# Side-chain preferences at a nanobody interface with an SseB domain

A tryptophan, set in a strand and accompanied by a methionine and a pair of phenylalanines, is the most distinctive residue of the site examined here. The target is an SseB protein N-terminal domain-containing protein from Pseudomonadota, and the binder is a nanobody, numbered sequentially rather than by an antibody scheme.

Target sequence: MTQEESNIDVNKAVENPVLVAAMERVAREGSDEAKDELLKQLLQANYLAAMFAENLKISSNEENQKTIEQGSTFGVLSAENDGKNYLVLFTDWQALGAYTDQQVSGWILPGQQAWSFALQGDTYDGVVINPAHNALPLERPTLEYLLHLASQ

Starting nanobody: QVQLVESGGGLVQAGGSLRLSCAASGRTSGVGATGWFRQAPGKEREFVAAIDLGDGDMYYADSVKGRFTISRDNAKNTVYLQMNSLKPEDTAVYYCAAASDILKVIAGIGIDYWGQGTQVTVSS

Predicted structure:
């Protein structure tokens, strides 16, 4: 059946209704049970990141041929808060659309890949999920914990 | 759901030519761009060329401009890389890559599918 664990099906929509419900429950209740359920859902979800050209240097010729020149740079949407920089993730396309109308390319990441990406180097202090509504910040120590749990 | 299989690699003398193929199989409806990367021993993987499957625009790294040509055959779900005027510094493993849009392929970020790679060796 499905044995391709290394590749994500690009035709599959990103939808996380159970994770969203768990995030809302924690915001409403804050109980240990609600937090435990949220942790479970965080580990299982796939997330949407937004990618864009930050400084793209292209020269064109008359035959639809383009050269990508040195100095071109690309970014993934991030948010700064109180001197800290967060990788922005979304539970679905609606959450992304509520946050920005910037032209972006959606990048679908399993949670383990998302945490690993956010922890590479010193670029990010954490992740923020759904910054437009019911934002959930996850600081680096929490991301390290999530990665540890995913590896068991 | 998509498998990419490269072919056409091999050993060639400097100044020679090779044609690489990347055949795609499976459900390709979400693939919007296909391209080529290469990785020489001890170096980072680098962008070589890409084609936007929607509008047909072709993108090249500066280092291969004028020597390499990317093309496609929609009937066969295959993308080709014609490599001319090969130099020893073109020696690398060449990987086919596919993603939902051209920006991902050009950036080398968010690639949805990678091939296994084919070795190209250019002798002096």
């Amino acid at each position: 059946m499905t044995q391709e664990e290394s590749n994500i099906d690009v035709n599959k929509a990103v939808e996380n209704p159970v994770l969203v419900a768990a995030m809302e429950r924690v915001a409403r209740e804050g109980s240990d049970e609600a937090k435990d359920e949220l942790l479970k859902q965080l580990l299982q979800a796939n997330y949407l990141a937004a990618m864009f050209a930050e400084n793209l240097k292209i020269s064109s010729n008359e035959e639809n041929q383009k050269t990508i020149e040195q100095g071109s740079t690309f970014g993934v949407l991030s948010a700064e808060n109180d001197g800290k920089n967060y990788l922005v993730l979304f539970t679905d396309w609606q959450a992304l659309g509520a946050y920005t109308d910037q032209q972006v390319s959606g990048w679908i990441l399993p949670g383990q890949q998302a945490w690993s990406f956010a922890l590479q180097g010193d670029t990010y202090d954490g992740v923020v999920i759904n910054p437009a509504h019911n934002a959930l910040p996850l600081e680096r120590p929490t991301l390290e914990y999530l990665l540890h749990l995913a590896s068991q | 759901q998509v498998q990419l299989v490269e072919s056409g690699g091999g050993l060639v003398q400097a100044g020679g030519s090779l044609r690489l193929s990347c055949a795609a199989s499976g459900r390709t409806s979400g693939v919007g761009a296909t391209g080529w990367f290469r990785q020489a021993p001890g170096k980072e993987r680098e962008f070589v060329a890409a084609i936007d499957l929607g509008d047909g625009d072709m993108y090249y790294a500066d280092s291969v401009k004028g020597r390499f040509t990317i093309s496609r055959d929609n009937a066969k779900n295959t993308v080709y890389l014609q490599m001319n005027s090969l130099k020893p510094e073109d020696t690398a493993v060449y990987y086919c890559a596919a993603a939902s849009d051209i920006l991902k392929v050009i950036a080398g970020i968010g690639i949805d599918y990678w091939g296994q790679g084919t070795q190209v060796t250019v002798s002096s």

Every structure and outcome below reflects a computed view of the interface, and none comes from the bench.

In the starting model, binder Met58 and Tyr60 pair their backbones with a target strand running from Asn64 to Ile68, while binder Asp57 forms a salt bridge with target Lys66. The CDR3 loop lies across target Met51, Phe74, Ser105 and Trp107. Each trial modifies the baseline, meaning the best design up to that point.

## CDR1 and the CDR3 loop

The first trial changes serine 29 to alanine and serine 100 to arginine, and against the starting design the computed effect on binding is negative. Originally, binder Ser29 hydrogen-bonds to target Asn11 and binder Ser100 only grazes target Gly106. The variant cannot be placed reliably on the target, so the lost hydroxyl and the bulky new charge both remain possible causes.

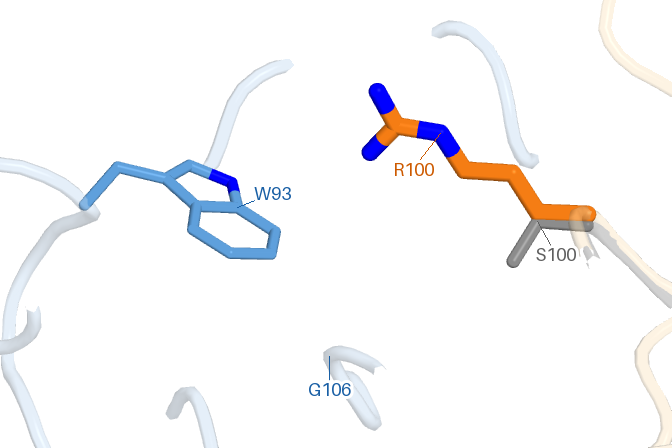
Serine 100 to arginine, with the old side chain in gray, the new one in orange, and target Trp93 and Gly106 in blue. Dashes in these pictures mark polar contacts in a single prediction; the text goes by what most predictions agree on, which may be fewer bonds.

Changing lysine 104 to leucine raises the binder's predicted affinity. The lysine lies against target Met51 and Trp107 and hydrogen-bonds to the backbone of Gly106. Leucine gives up that bond, keeps both nonpolar neighbours and adds target Ser105, while binder Asp101 and Ala107 settle against Ser105 and Met51, respectively. This surface probably suits a hydrocarbon better than a partly buried charge, and Leu104 enters the baseline.

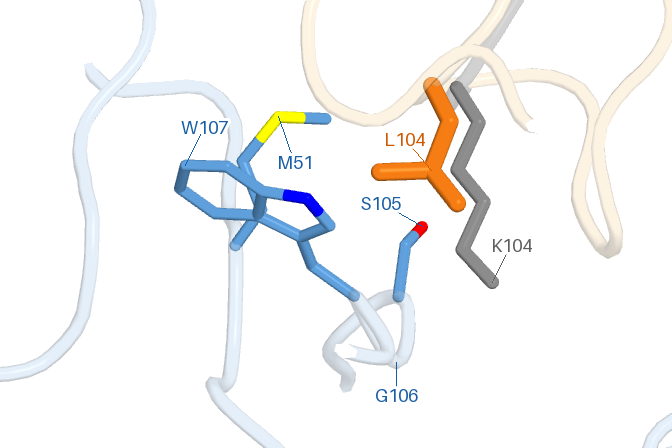
Lysine 104 to leucine, with target Met51, Ser105, Gly106 and Trp107.

For the variant combining leucine 103 to isoleucine with alanine 107 to serine, binding is expected to be on par with the baseline's. Binder Leu103 touches target Met51, Phe52, Ala53, Phe74 and Ser105, of which isoleucine retains only Phe74 and Ser105. Serine at 107 keeps the alanine's contact with target Phe74 but loses Met51. The contacts do not explain why these losses are tolerated, and neither change is kept.

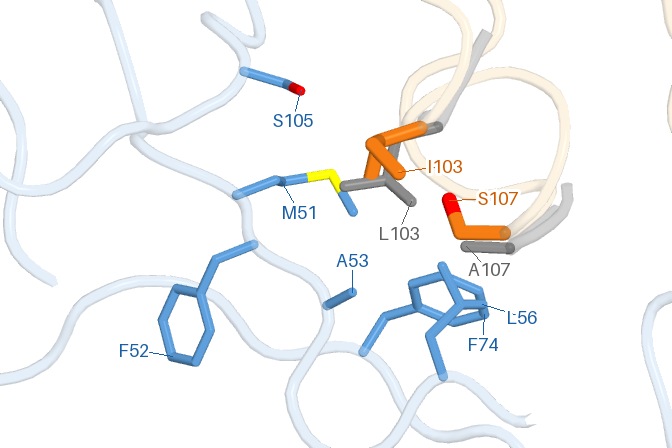
Leucine 103 to isoleucine and alanine 107 to serine, with target Met51, Phe52, Ala53, Phe74 and Ser105.

## CDR2 beside the target strand

Tyrosine 59 to phenylalanine, compared with the baseline, is predicted to preserve affinity. Either ring rests on target Lys66 and Ile68, which suggests that the hydroxyl contributes little. The baseline retains tyrosine.

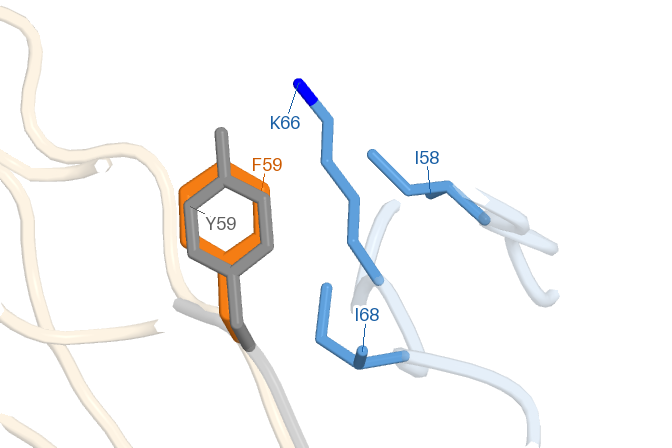
Tyrosine 59 to phenylalanine, with target Ile58, Lys66 and Ile68.

## CDR3 around target Ser105

The computed effect of aspartate 101 to tyrosine on binding is strongly negative. The aspartate hydrogen-bonds to target Ser105, whereas the tyrosine meets target Val10 instead. Binder Tyr60, Leu104 and Ala107 also lose their respective contacts with target Gln65, Ser105 and Met51. A large ring in place of a small hydrogen-bond acceptor appears to disturb the interface well beyond its own position.

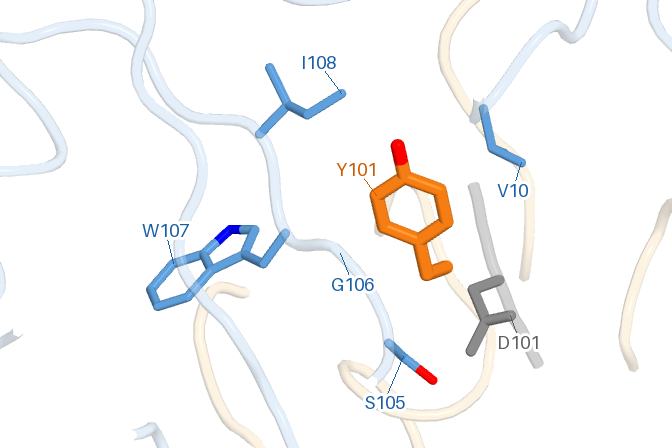
Aspartate 101 to tyrosine, with target Val10, Ser105 and Trp107.

Changing leucine 104 to proline lowers the modelled affinity. Of the leucine's target partners, Met51, Ser105 and Trp107, proline reaches only Met51, and binder Ala107 loses its own contact with that methionine. Proline is probably too short to cover the tryptophan, and its ring may also constrain the loop unfavorably.

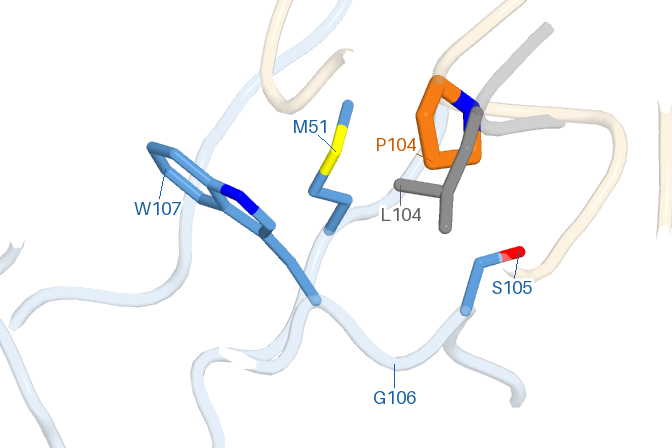
Leucine 104 to proline, with target Met51, Ser105 and Trp107.

With leucine 103 to serine, we would expect weaker binding than the baseline's. The leucine fills the space among target Met51, Phe52, Ala53, Phe74 and Ser105, but serine merely brushes Met51, Phe74 and Ser105. A small polar group presumably leaves this largely hydrophobic patch uncovered.

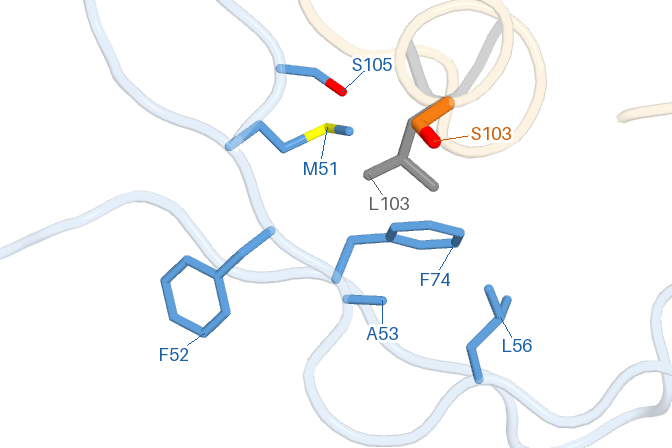
Leucine 103 to serine, with target Met51, Phe52, Ala53, Phe74 and Ser105.

## The contact with target Lys66 and Ile68

Tyrosine 59 to glutamate is predicted to reduce affinity sharply relative to the baseline. The ring that lay on target Lys66 and Ile68 is gone, and no dependable arrangement of the complex emerges. Although a carboxylate might seem a natural partner for lysine, the useful surface here is probably the lysine's hydrocarbon stem together with the isoleucine.

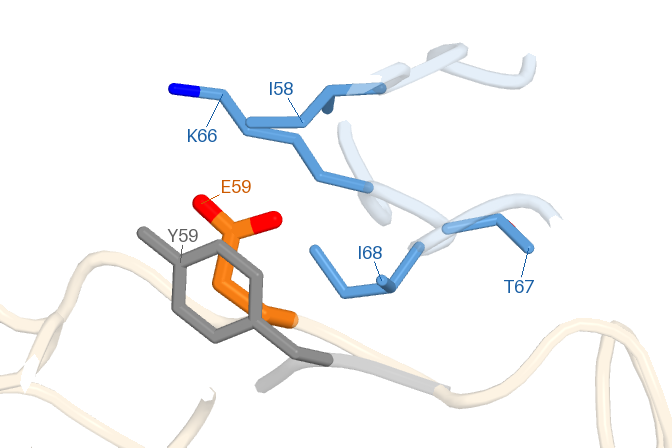
Tyrosine 59 to glutamate, with target Ile58, Lys66, Thr67 and Ile68.

## The centre and flanks of CDR3

Taken together, serine 100 to proline and alanine 107 to valine are computed to be negative for binding. Where the serine skims target Gly106, proline meets target Val10, and valine keeps the alanine's partners, target Met51 and Phe74. Elsewhere, binder Asp62, Leu103 and Leu104 part from target Thr67, Ala53 and Met51, respectively. The loop may sit differently, but neither change can be blamed alone.

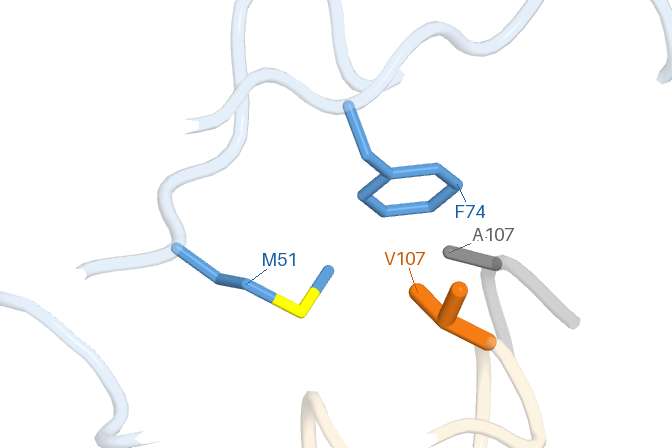
Alanine 107 to valine, with target Met51 and Phe74.

Introducing leucine 103 to arginine lowers the binder's expected affinity. Arginine hydrogen-bonds to target Ser105 and the backbone of target Val104, but it abandons the leucine's contacts with Met51, Phe52, Ala53 and Phe74, and the binder moves on the target. The new polar bonds apparently fail to repay the lost hydrophobic burial.

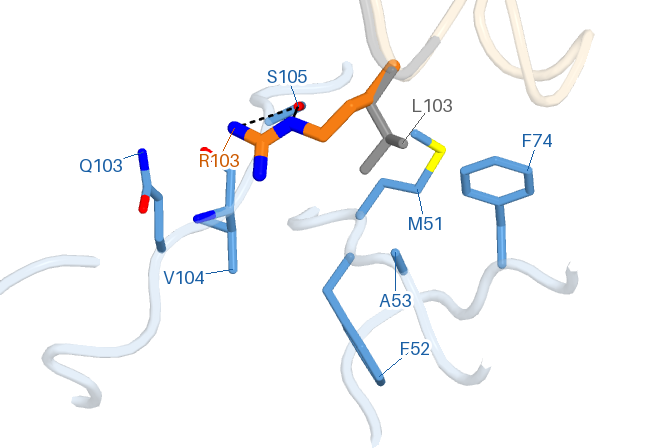
Leucine 103 to arginine, with target Met51, Phe52, Phe74, Val104 and Ser105.

For aspartate 101 to glutamate, binding is expected to be about level with the baseline's. Both acids sit against target Ser105 and hydrogen-bond to it, so the position seems to accept extra length as long as that bond survives. Aspartate stays in the baseline.

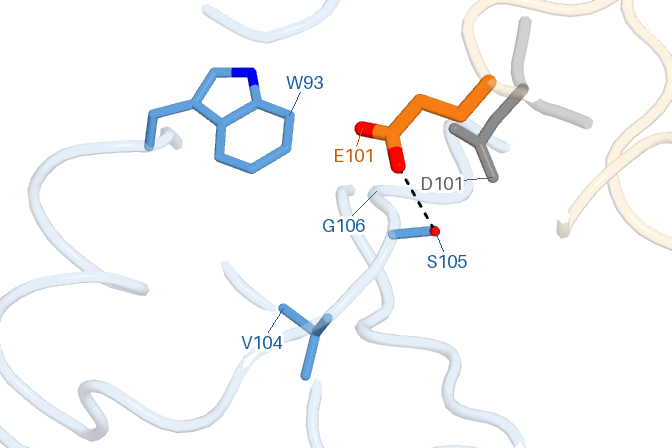
Aspartate 101 to glutamate, with target Trp93, Val104, Ser105 and Gly106.

Glycine 110 to valine, set against the baseline, is predicted to reduce affinity. The glycine scarcely reaches target Trp107, and valine makes full contact with it. However, binder Ile109 loses that same tryptophan, and binder Leu103 loses target Ala53. The added side chain seems to displace existing packing, or it may forbid a backbone shape that glycine allows.

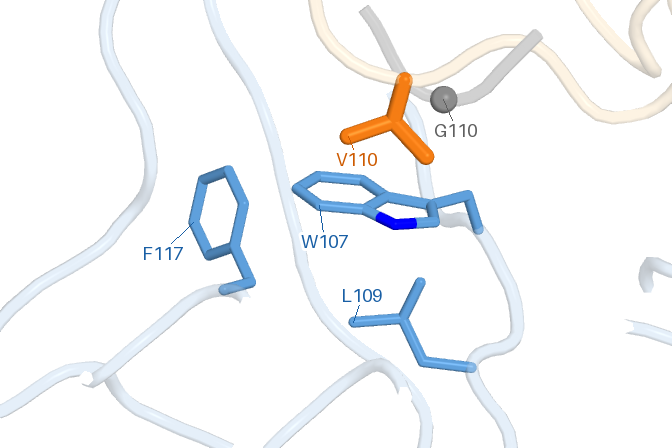
Glycine 110 to valine, with target Trp107, Leu109 and Phe117.

## The CDR2 edge

Computed against the baseline, tyrosine 59 to lysine is negative for binding. Like the tyrosine, the lysine touches target Lys66 and Ile68, but the binder changes position. Its Asp57 loses the salt bridge to Lys66, and its Met58 loses backbone hydrogen bonds to target Asn64 and Lys66, although binder Gly66 gains one to target Gln65. Repulsion between the lysines may contribute, but since glutamate also fares poorly, the simpler inference is a preference for an uncharged ring.

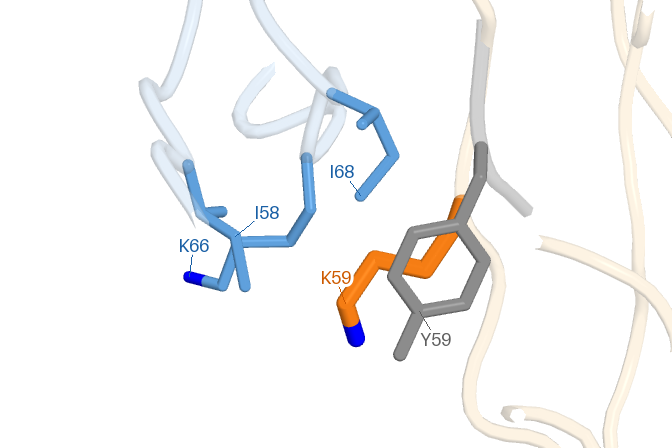
Tyrosine 59 to lysine, with target Ile58, Lys66 and Ile68.

## The Met51 and Phe74 surface and the outlying loops

Introducing glycine 30 to serine along with alanine 107 to tyrosine raises predicted affinity. Binder position 30 makes only glancing contact with target Asn11 either way. At 107, tyrosine keeps the alanine's partners, target Met51 and Phe74, extends to Leu56, and hydrogen-bonds to the target backbone at Phe52, Thr73 and Gly75.

The surrounding contacts rearrange. Binder Ser100, Ile106 and Ile109 gain target Lys12, Leu56 and Phe74, respectively, while binder Tyr59, Leu103 and Leu104 give up Ile68, Phe74 and Met51. A ring that covers nonpolar surface and offers a hydroxyl to the backbone is the likelier source of the gain, though no variant separates the two changes. Both join the baseline.

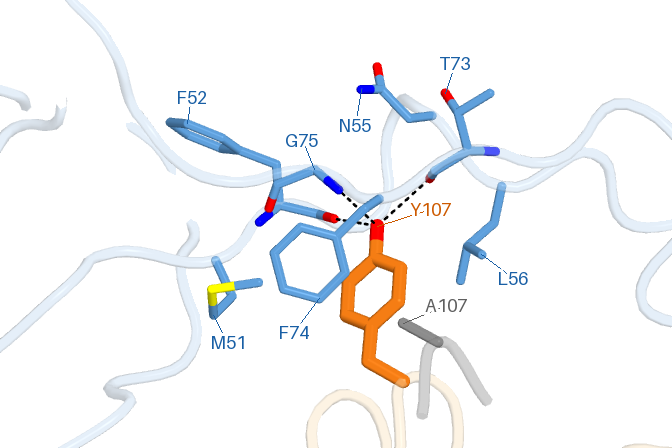
Alanine 107 to tyrosine, with target Met51, Phe52, Leu56, Thr73, Phe74 and Gly75.

For aspartate 55 to serine combined with leucine 103 to phenylalanine, we would expect much weaker binding than the new baseline's. Binder Asp55 has no consistent target partner, whereas Leu103 now lies among target Met51, Phe52, Ala53, Leu56 and Ser105. The variant's placement is too uncertain to yield contacts. Phenylalanine may crowd a patch shared with binder Tyr107, but an effect of removing Asp55 cannot be excluded.

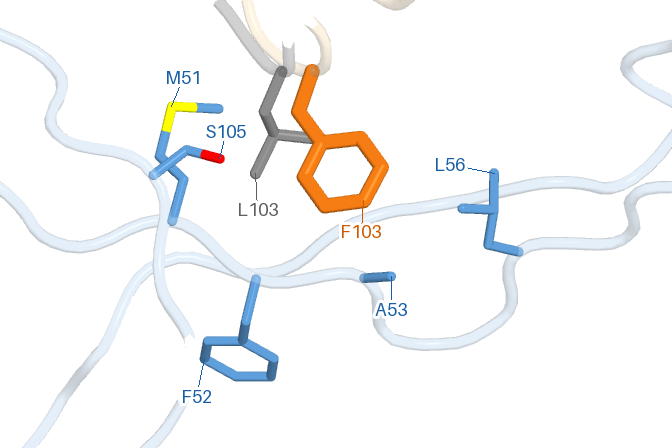
Leucine 103 to phenylalanine, with target Met51, Phe52, Ala53, Leu56 and Ser105.

## CDR3 over target Trp107

Isoleucine 109 to valine, compared with the baseline, is predicted to enhance affinity greatly. The isoleucine touches target Met51, Phe74 and Trp107. Valine, one carbon smaller, keeps the aromatic partners and releases the methionine, while binder Leu104 gains contact with target Ser105. Trimming the side chain may relieve crowding, although such modest contact differences do not explain the size of the effect. Val109 is carried forward.

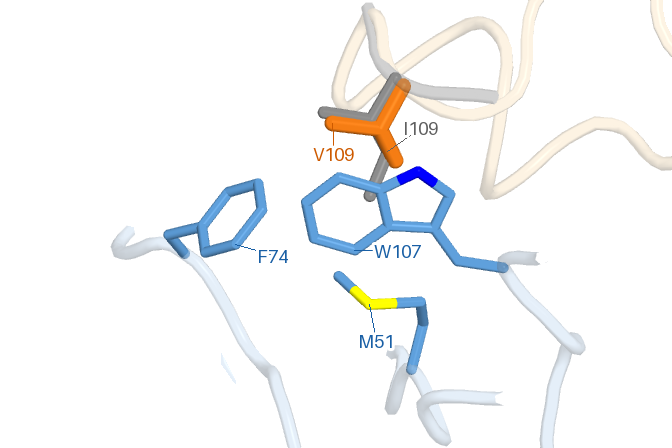
Isoleucine 109 to valine, with target Met51, Phe74 and Trp107.

The computed effect of reverting leucine 104 to lysine is negative for binding. Leucine lies along target Ser105, Gly106 and Trp107, and lysine trades this packing for hydrogen bonds to Ser105 and the Gly106 backbone. Binder Val109 picks up target Met51, but binder Asp101 and Tyr107 no longer fit closely against Ser105 and Gly75, and binder Asp112 loses a salt bridge with target Lys12. As in the earlier comparison, nonpolar cover appears to be worth more here than hydrogen bonds.

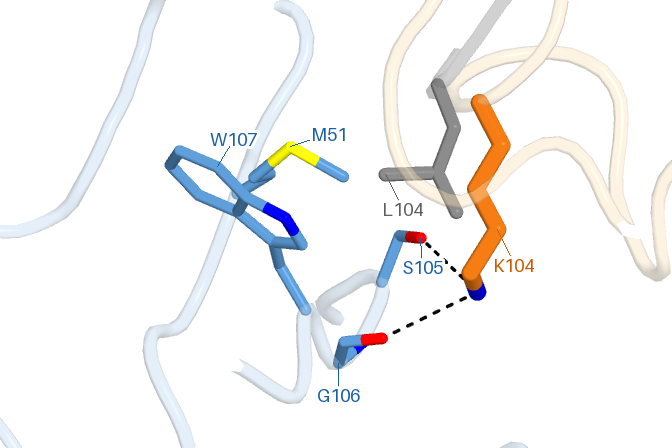
Leucine 104 to lysine, with target Met51, Ser105, Gly106 and Trp107.

## The interface as a whole

The best design combines glycine 30 to serine, lysine 104 to leucine, alanine 107 to tyrosine and isoleucine 109 to valine. Its interface is modelled with confidence, and it is predicted to bind far better than the starting nanobody.

Final sequence: QVQLVESGGGLVQAGGSLRLSCAASGRTSSVGATGWFRQAPGKEREFVAAIDLGDGDMYYADSVKGRFTISRDNAKNTVYLQMNSLKPEDTAVYYCAAASDILLVIYGVGIDYWGQGTQVTVSS

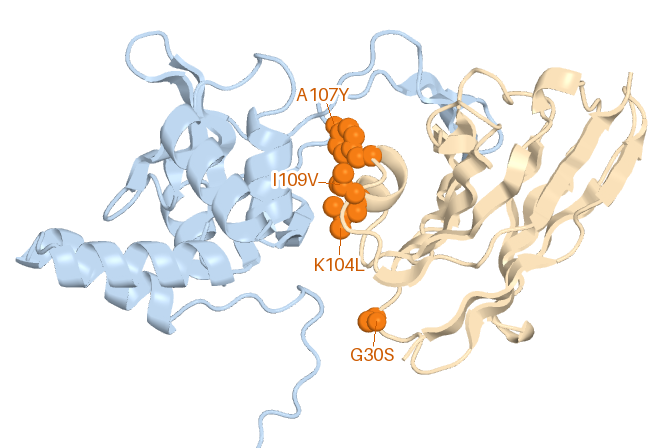
The final complex, with the target in pale blue, the binder in pale orange and the side chains that differ from the start as orange spheres.

The predictions favor a binder that pairs its backbone with the target strand through positions 58 and 60, alongside an aromatic ring at 59. In CDR3, they favor leucine at 103 on the target's Met51 patch, and leucine at 104 and valine at 109 against target Trp107. Tyrosine at 107, tested only together with Ser30, appears to combine packing with hydrogen bonds to the target backbone. Either acid at 101 serves target Ser105, and binder Asp57 and Asp112, though never varied, supply salt bridges to target Lys66 and Lys12.

The same predictions disfavor a charge of either sign at binder position 59, tyrosine at 101, serine or arginine at 103, lysine or proline at 104, and valine in place of Gly110. Phenylalanine at 103 and arginine or proline at 100 are also suspect, though each is seen only with a second change. Overall, they reward closely fitted nonpolar side chains, and polar groups that add to this packing without replacing it.